Designing a nanobody against a mycobacterial phosphatidylethanolamine-binding family protein

The starting design is a nanobody of 116 residues that lies across the strands and neighbouring loops of its target, a phosphatidylethanolamine-binding family protein from Mycobacterium. The structures and effects on binding described here are a prediction model's presumably reasonable guesses, and none is a measurement.

Target sequence: MPPPLRWENVPPGTESLALVVDDPDAPAGLYVHWVVTGIPPSTTGIGDGPLPQGASVSLNSAGKAEYFGPCPPAGTGVHHYRFQLYALNQPLTLASSTPAREATETIAKAATAEARIVGLFGG

Starting nanobody: QVQLVESGGGLVQPGGRLRLSCAASGFTEIIESTQWYRQSPGTERELVAAIGTLFSFTDYGDSVKGRFTISRDNAKTTVYLEMNSLKPEDTATYYCSAYVRRKDYWGRGTQVTVSS

Predicted structure:
């Protein structure tokens, strides 16, 4: 399950939010653990409950539309799990079948602001 | 040089409060994320709280939710950890860390001891 996340001060003019969780330290390069689009701009966090109405989960790097939690392989060193929140000045809701690379690239191109927090795992 | 300096640790009774500060200096690039970690003797280091540069984007370790609050000043050069309802289990060395371009920077730590 994803950790509870909180935020405030979404920029004026924001029409939607997107959340991307990834690991740039994975052996094969960037690994996408979770991609969420269509988050309403009035949203102030994600808890244990369901995602906000309108939100959509695209495919992670394992090809599933779900959160894949941190599980770094033993002996591969410290992994940075990045929780990234994007503000977009347009509505953007990606299909659940959207592949991780396409989803994250689309979000990055549309984003007007971003914030990141990092958790260290493994090592 | 790049530097993170923790302060505000000390001895406090159970139920008490402390405010830790992490002052950053010498960074020429934006600090993407600032974290507090803690470690007690014989245990692995654990994440206490994290805060991102924008949106007041935050996360907390399970054992501290509802009791600790991470925040950042307006200049964004100092990150705080407000610790309320302290318990003996919170006794640890608290470390500040910063994430900049996939690299971690660490402070020396400050000791927090919660004891009668």
């Amino acid at each position: 399950m994803p950790p509870p996340l909180r935020w405030e001060n979404v920029p004026p003019g924001t029409e939607s939010l997107a959340l991307v969780v990834d690991d740039p330290d994975a052996p094969a390069g960037l690994y996408v653990h979770w991609v969420v689009t269509g988050i309403p701009p009035s949203t102030t966090g994600i808890g244990d409950g369901p995602l906000p109405q309108g939100a959509s989960v695209s495919l992670n790097s394992a090809g599933k539309a779900e959160y894949f939690g941190p599980c770094p392989p033993a002996g591969t060193g410290v992994h940075h799990y990045r929780f990234q929140l994007y503000a977009l000045n347009q509505p953007l809701t990606l299909a659940s079948s959207t592949p991780a690379r396409e989803a994250t690239e689309t979000i990055a191109k549309a984003a007007t602001a971003e914030a990141r927090i990092v958790g260290l795992f493994g090592g | 040089q790049v530097q993170l300096v923790e302060s505000g640790g000390g001895l406090v009774q159970p139920g008490g409060r402390l405010r830790l500060s992490c002052a950053a200096s010498g960074f020429t690039e934006i600090i993407e994320s600032t974290q507090w970690y803690r470690q007690s003797p014989g245990t692995e280091r654990e994440l206490v709280a994290a805060i991102g540069t924008l949106f007041s984007f935050t996360d907390y370790g399970d054992s501290v939710k509802g009791r600790f609050t991470i925040s950042r000043d307006n200049a964004k050069t100092t990150v705080y950890l407000e610790m309320n309802s302290l318990k003996p289990e919170d006794t640890a060395t608290y470390y500040c860390s910063a994430y900049v371009r996939r690299k971690d920077y660490w402070g020396r730590g400050t000791q927090v001891t919660v004891s009668s």

Numbering is sequential along each chain, with no antibody scheme, and residues are the nanobody's unless assigned to the target. In CDR2, F55 and F57 rest on a largely hydrophobic target surface that includes W7, P11, F83, L85 and I117, while the backbones of F55 and T58 hydrogen-bond to the target's E8 and R6. In CDR1, E32 forms a salt bridge with the target's R116. Y99 and D104 of CDR3 meet the target's H80, and framework residues Y37 and W106 cover its L120. Each candidate is made from, and compared with, the working design, meaning the best one so far.

What happens when L54->G, Y99->M and D104->N are made together? The combination is predicted to impair binding. Methionine at 99 reaches the target's L120 but gives up its R82 and R116, and N104 keeps the hydrogen bond to the target's H80 while no longer lying against it. Position 54 stays peripheral. Backbone hydrogen bonds are gained and lost elsewhere, and no single mutation can be blamed.

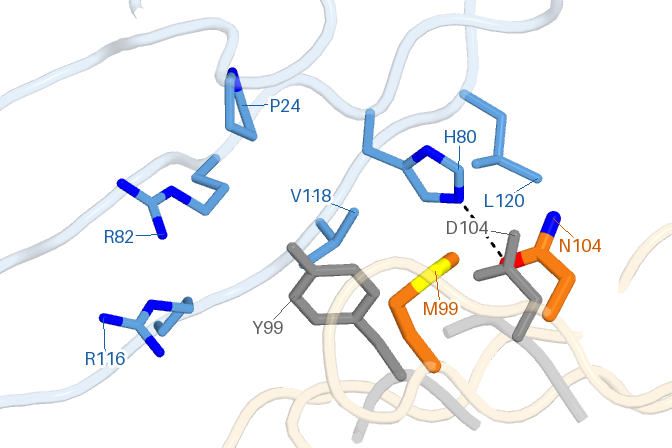
Y99->M and D104->N near the target's H80, R82, R116, V118 and L120, with old side chains gray, new ones orange and target residues blue. Throughout, dashed lines are the polar contacts of just the one model drawn; the text follows the consensus of the predictions, so the two can differ.

How does F55->R fare in CDR2? It is predicted to impair binding severely, and the nanobody has no reliable placement on the target. Phenylalanine sits among the target's P11, L85, A87 and A115, so the likely trouble is a positive charge brought into nonpolar surroundings.

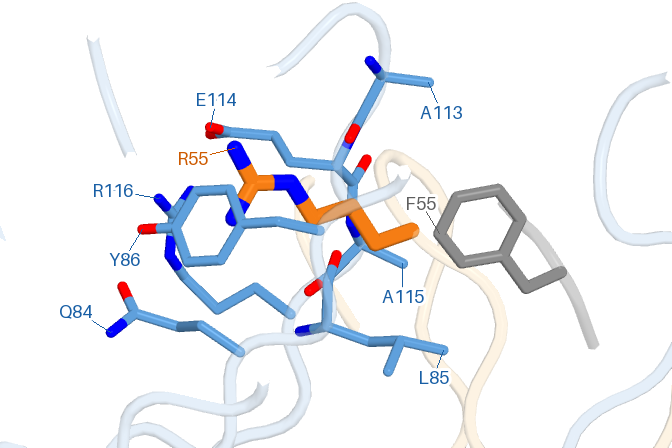
F55->R laid onto the earlier design's pose, near the target's L85, A113, E114 and A115.

What about S33->Q, I51->L and F57->D? A large loss of binding is predicted, with no trustworthy pose. S33 normally hydrogen-bonds to the backbone of the target's V118, I51 only grazes its I117, and F57 nestles among its L5, W7, F83, L85 and I117. A carboxylate should suit that greasy pocket poorly, though the other mutations may share responsibility.

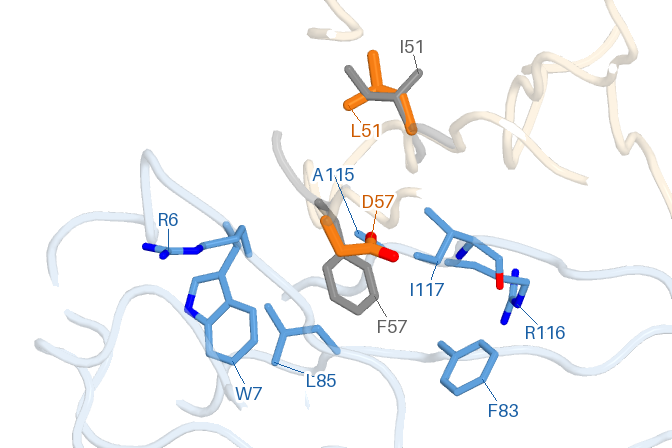
F57->D and I51->L laid onto the earlier pose, near the target's W7, F83, L85 and I117.

And if the mutations are T53->A, S56->R and F57->W? These too are predicted to impair binding greatly, leaving the complex uncertain. T53 and S56 make only glancing contact, with the target's R116 and its R6 to N9 loop respectively. Tryptophan may overfill the pocket that holds F57, or arginine may crowd the loop.

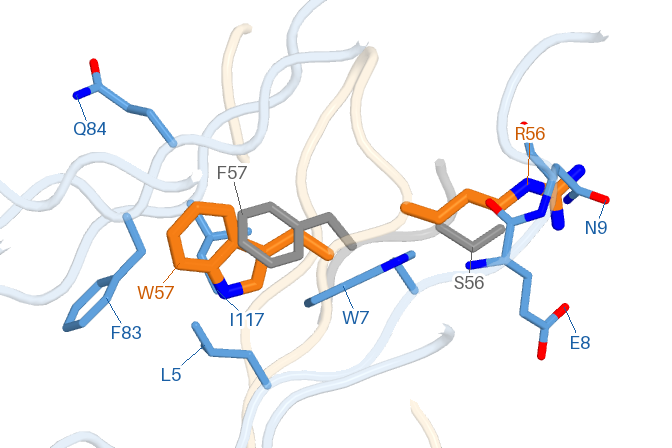
F57->W and S56->R laid onto the earlier pose, near the target's W7, E8, N9 and F83.

What does Y99->R do in CDR3? Predicted binding is badly impaired, and no convincing arrangement emerges. The tyrosine lies against the target's H80, R82, R116 and V118, so an arginine here would plausibly be repelled by the two target arginines.

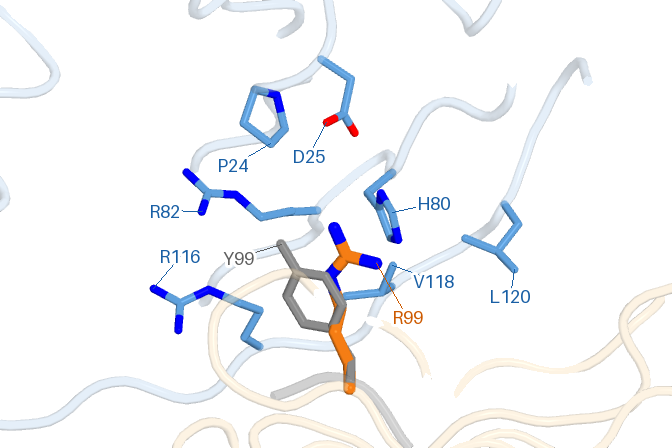
Y99->R laid onto the earlier pose, near the target's H80, R82, R116 and V118.

How do E32->D, Q35->Y and F57->W work out? Together they are predicted to impair binding heavily, again without a dependable pose. Aspartate shortens the side chain that pairs with the target's R116, and tyrosine adds bulk where Q35 just brushes its V118. Both candidates carrying W57 fare badly, which casts suspicion on it without isolating it.

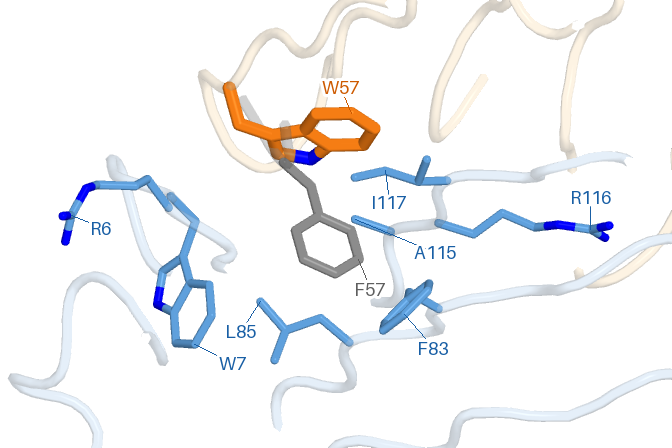
F57->W with the target's W7, F83, L85, A115 and I117.

What comes of I30->E in CDR1? It is predicted to improve binding greatly, and it enters the working design. Neither isoleucine nor glutamate makes lasting contact with the target. A salt bridge appears elsewhere, between K65 and the target's D48, but the contacts do not explain so large a gain. Glutamate may simply suit an exposed position better.

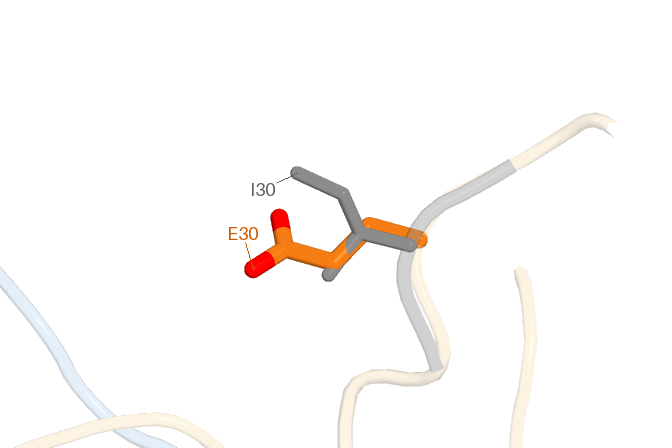
I30->E, with no target residue close enough to be drawn.

What is the effect of T58->I? The mutation is predicted to impair binding sharply. The backbone hydrogen bond to the target's R6 survives, S33 slips off the target's V118, and D59 gains contact with its I117. These small shifts leave the size of the loss unexplained.

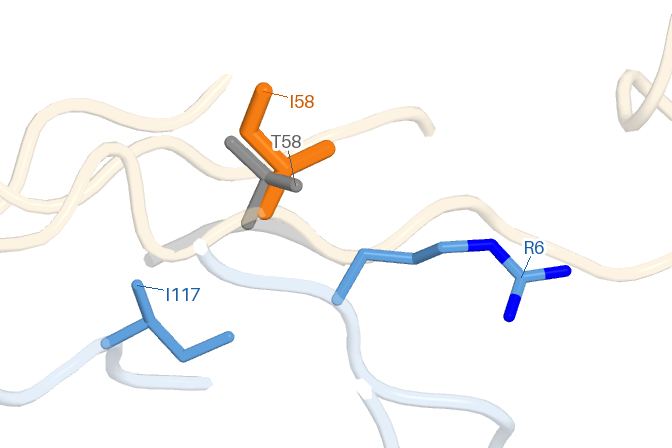
T58->I beside the target's R6 and I117.

How does the design respond to F55->W? Binding is predicted to be impaired. Tryptophan retains the phenylalanine's contacts, including the backbone hydrogen bond to the target's E8, and also reaches its Y86. Touching more of the target is evidently not enough, perhaps because the larger ring fits less comfortably.

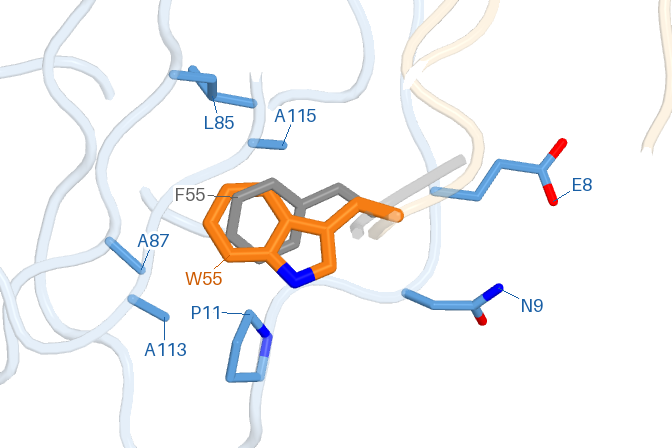
F55->W among the target's E8, P11, L85, A87 and A115.

What follows from L54->I? This swap is predicted to impair binding. Isoleucine settles against the target's A113, E114 and A115, which leucine only skims. However, S33 loses contact with the target's V118 and K65 loses its salt bridge to the target's D48, so the cost may lie away from the mutation.

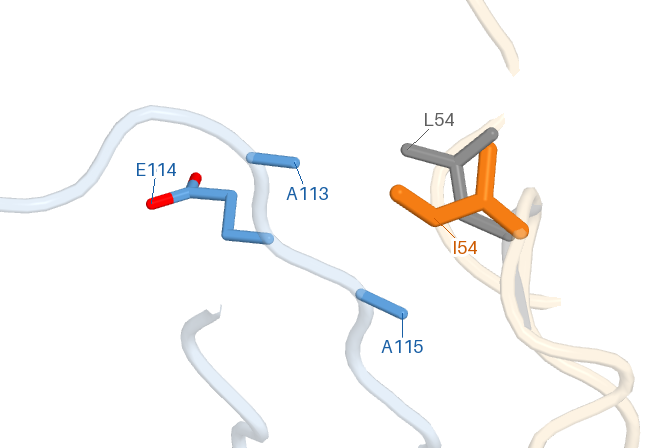
L54->I beside the target's A113, E114 and A115.

Where does Y99->S lead? The prediction is for impaired binding. Serine keeps contact with the target's V118 but cannot reach its H80, R82 or R116. The surface left uncovered probably outweighs a new hydrogen bond from the backbone of R102 to the target's H80.

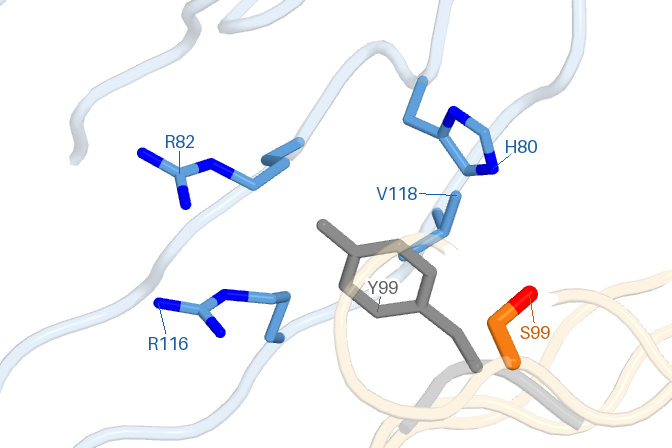
Y99->S with the target's H80, R82, R116 and V118.

What about D59->M, further along CDR2? It is predicted to improve binding and joins E30 in the working design. Aspartate touches only the target's L5, whereas methionine spreads over its P3, L5, F83 and I117. The likely benefit is that a flexible, nonpolar side chain replaces a charge on a hydrophobic patch, extending the surface that F57 covers.

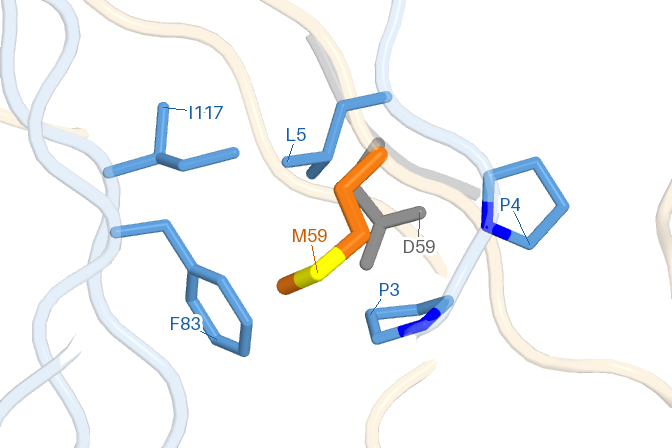
D59->M with the target's P3, L5, F83 and I117.

How does T58->I behave with M59 beside it? This time predicted binding is essentially unchanged, and T58 is kept. The backbone hydrogen bond to the target's R6 persists, while L54 and F55 gain contact with the target's A115 and A87. A mutation's effect can thus depend strongly on the design that receives it.

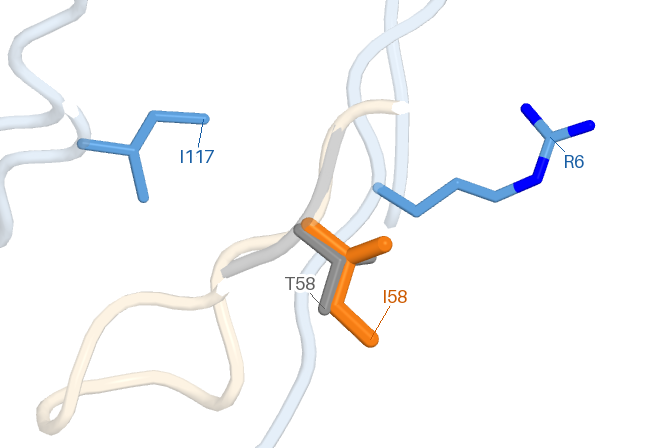
T58->I near the target's R6 and I117.

What do L54->V, F55->Y and Y99->W do as a group? They are predicted to impair binding. V54 rests on the target's A115, Y55 gains its V10 but leaves its L85 and A113, and W99 loses its R116. Keeping both aromatic positions aromatic does not preserve their contacts, though the share of each mutation is unknown.

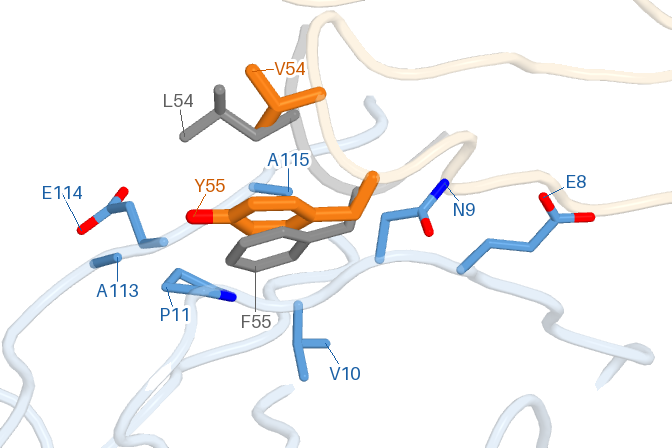
F55->Y and L54->V near the target's V10, P11, A113 and A115.

What happens with D104->H? On its own, it is predicted to impair binding. Histidine stays against the target's L120 but loses the aspartate's hydrogen bond and close contact with its H80, and Y99 parts from the target's R116. Those losses probably count for more than a new hydrogen bond from Q35 to the backbone of the target's V118.

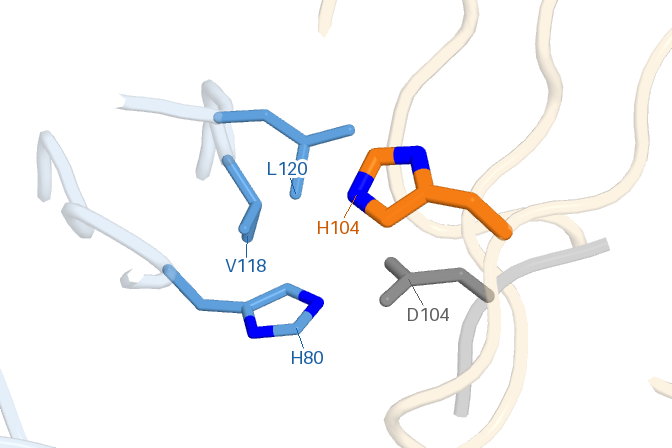
D104->H with the target's H80, V118 and L120.

How does L54->I fare in the design carrying M59? It is predicted to leave binding about the same, so leucine stays. Isoleucine again sits closer to the target's E114 and A115, now without losses elsewhere. In neither setting does that closer contact bring a predicted gain.

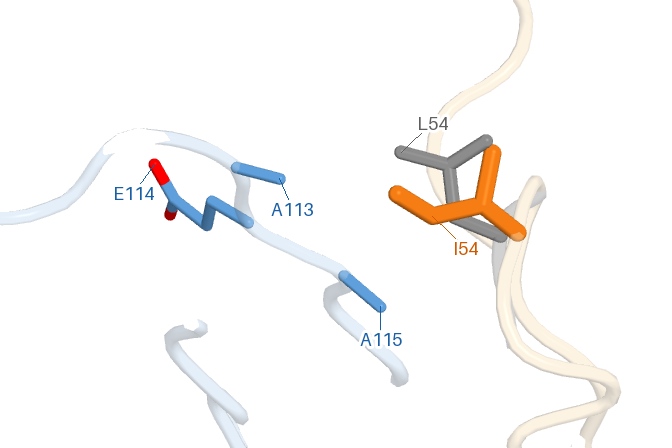
L54->I next to the target's A113, E114 and A115.

What results from G52->A, F55->M and D104->H together? The trio is predicted to improve binding, and all three pass into the working design. A52 only skirts the target's A115 to I117. M55 keeps the backbone hydrogen bond to the target's E8 and lies against its V10, P11 and L85. H104 trades the target's H80 for a hydrogen bond to the backbone of its V118, which Q35 also bonds as S33 lets go. Framework residues R45 and L47 reach the target's L120 and F121. Since H104 alone is unfavorable, the gain may reflect a joint resettling of the interface, and no one mutation can take the credit.

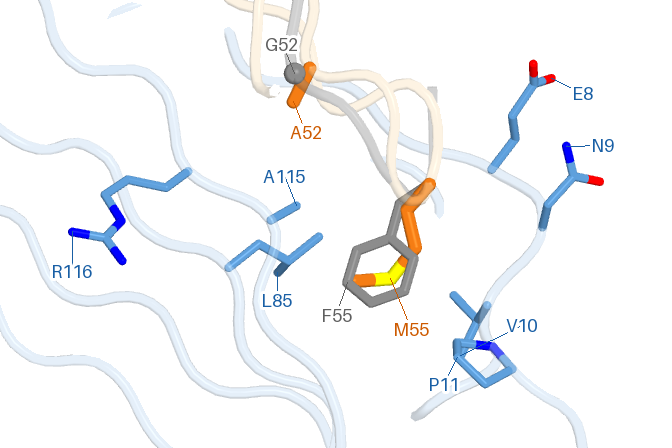
F55->M and G52->A near the target's V10, P11, L85, A115 and R116.

What does S56->A change? Predicted binding holds roughly level, and serine is retained. Alanine loses the serine's hydrogen bond to the target's E8 but still touches that residue. The bond seems to be worth little, perhaps because water can replace it.

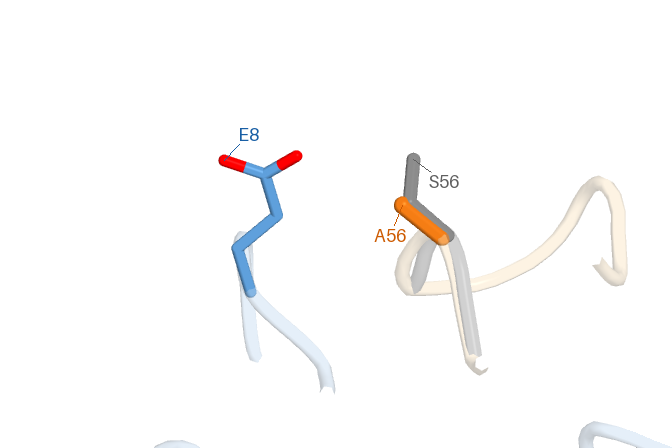
S56->A beside the target's E8.

And what of M55->V? It is predicted to impair binding by a wide margin. Valine keeps the backbone hydrogen bond to the target's E8 but loses its V10, P11 and L85, and neighbouring S56 and T58 each lose a hydrogen bond to the same target loop. A short, branched side chain apparently cannot reach far enough, even though it is hydrophobic.

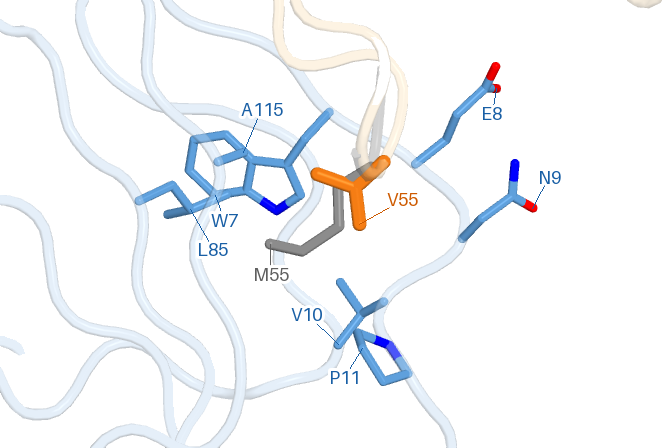
M55->V with the target's E8, V10, P11 and L85.

The best design overall carries I30->E, G52->A, F55->M, D59->M and D104->H. It is predicted to bind far better than the starting design, and its interface is modelled with confidence.

Final nanobody: QVQLVESGGGLVQPGGRLRLSCAASGFTEEIESTQWYRQSPGTERELVAAIATLMSFTMYGDSVKGRFTISRDNAKTTVYLEMNSLKPEDTATYYCSAYVRRKHYWGRGTQVTVSS

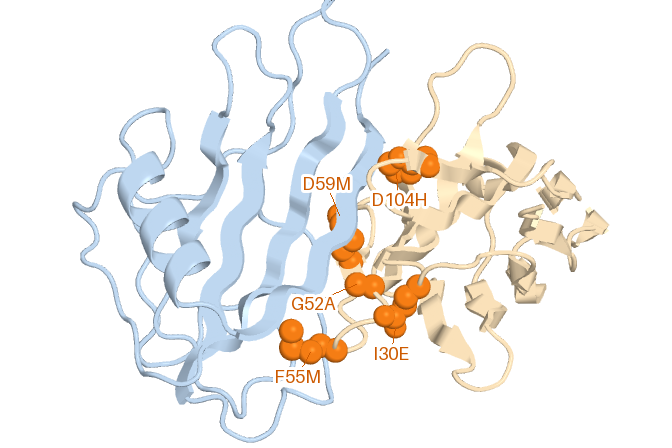
The whole final complex, with the target pale blue, the nanobody pale orange and the side chains that differ from the start as orange spheres.

So what does this target want from a binder? The predictions favor a CDR2 that covers the hydrophobic surface between the target's N-terminal loop and its strands, held by backbone hydrogen bonds to the target's P4, R6 and E8. Position 55 does best with a nonpolar side chain of moderate size and good reach, methionine or phenylalanine, while arginine, valine and tryptophan are disfavored. Methionine is preferred to aspartate at 59. Phenylalanine is the safe choice at 57, although its replacements are tested only alongside other mutations.

Around the target's R116 to F121, the favored design keeps the E32 salt bridge, hydrogen bonds from Q35 and Y37 to the target's backbone, and framework contact with the target's L120. Tyrosine is preferred at 99, where serine and especially arginine are best avoided. Histidine at 104 is supported only in the company of A52 and M55. Glutamate at 30 is strongly favored despite lying off the interface, whereas the changes tried at 54, 56 and 58 offer no predicted gain.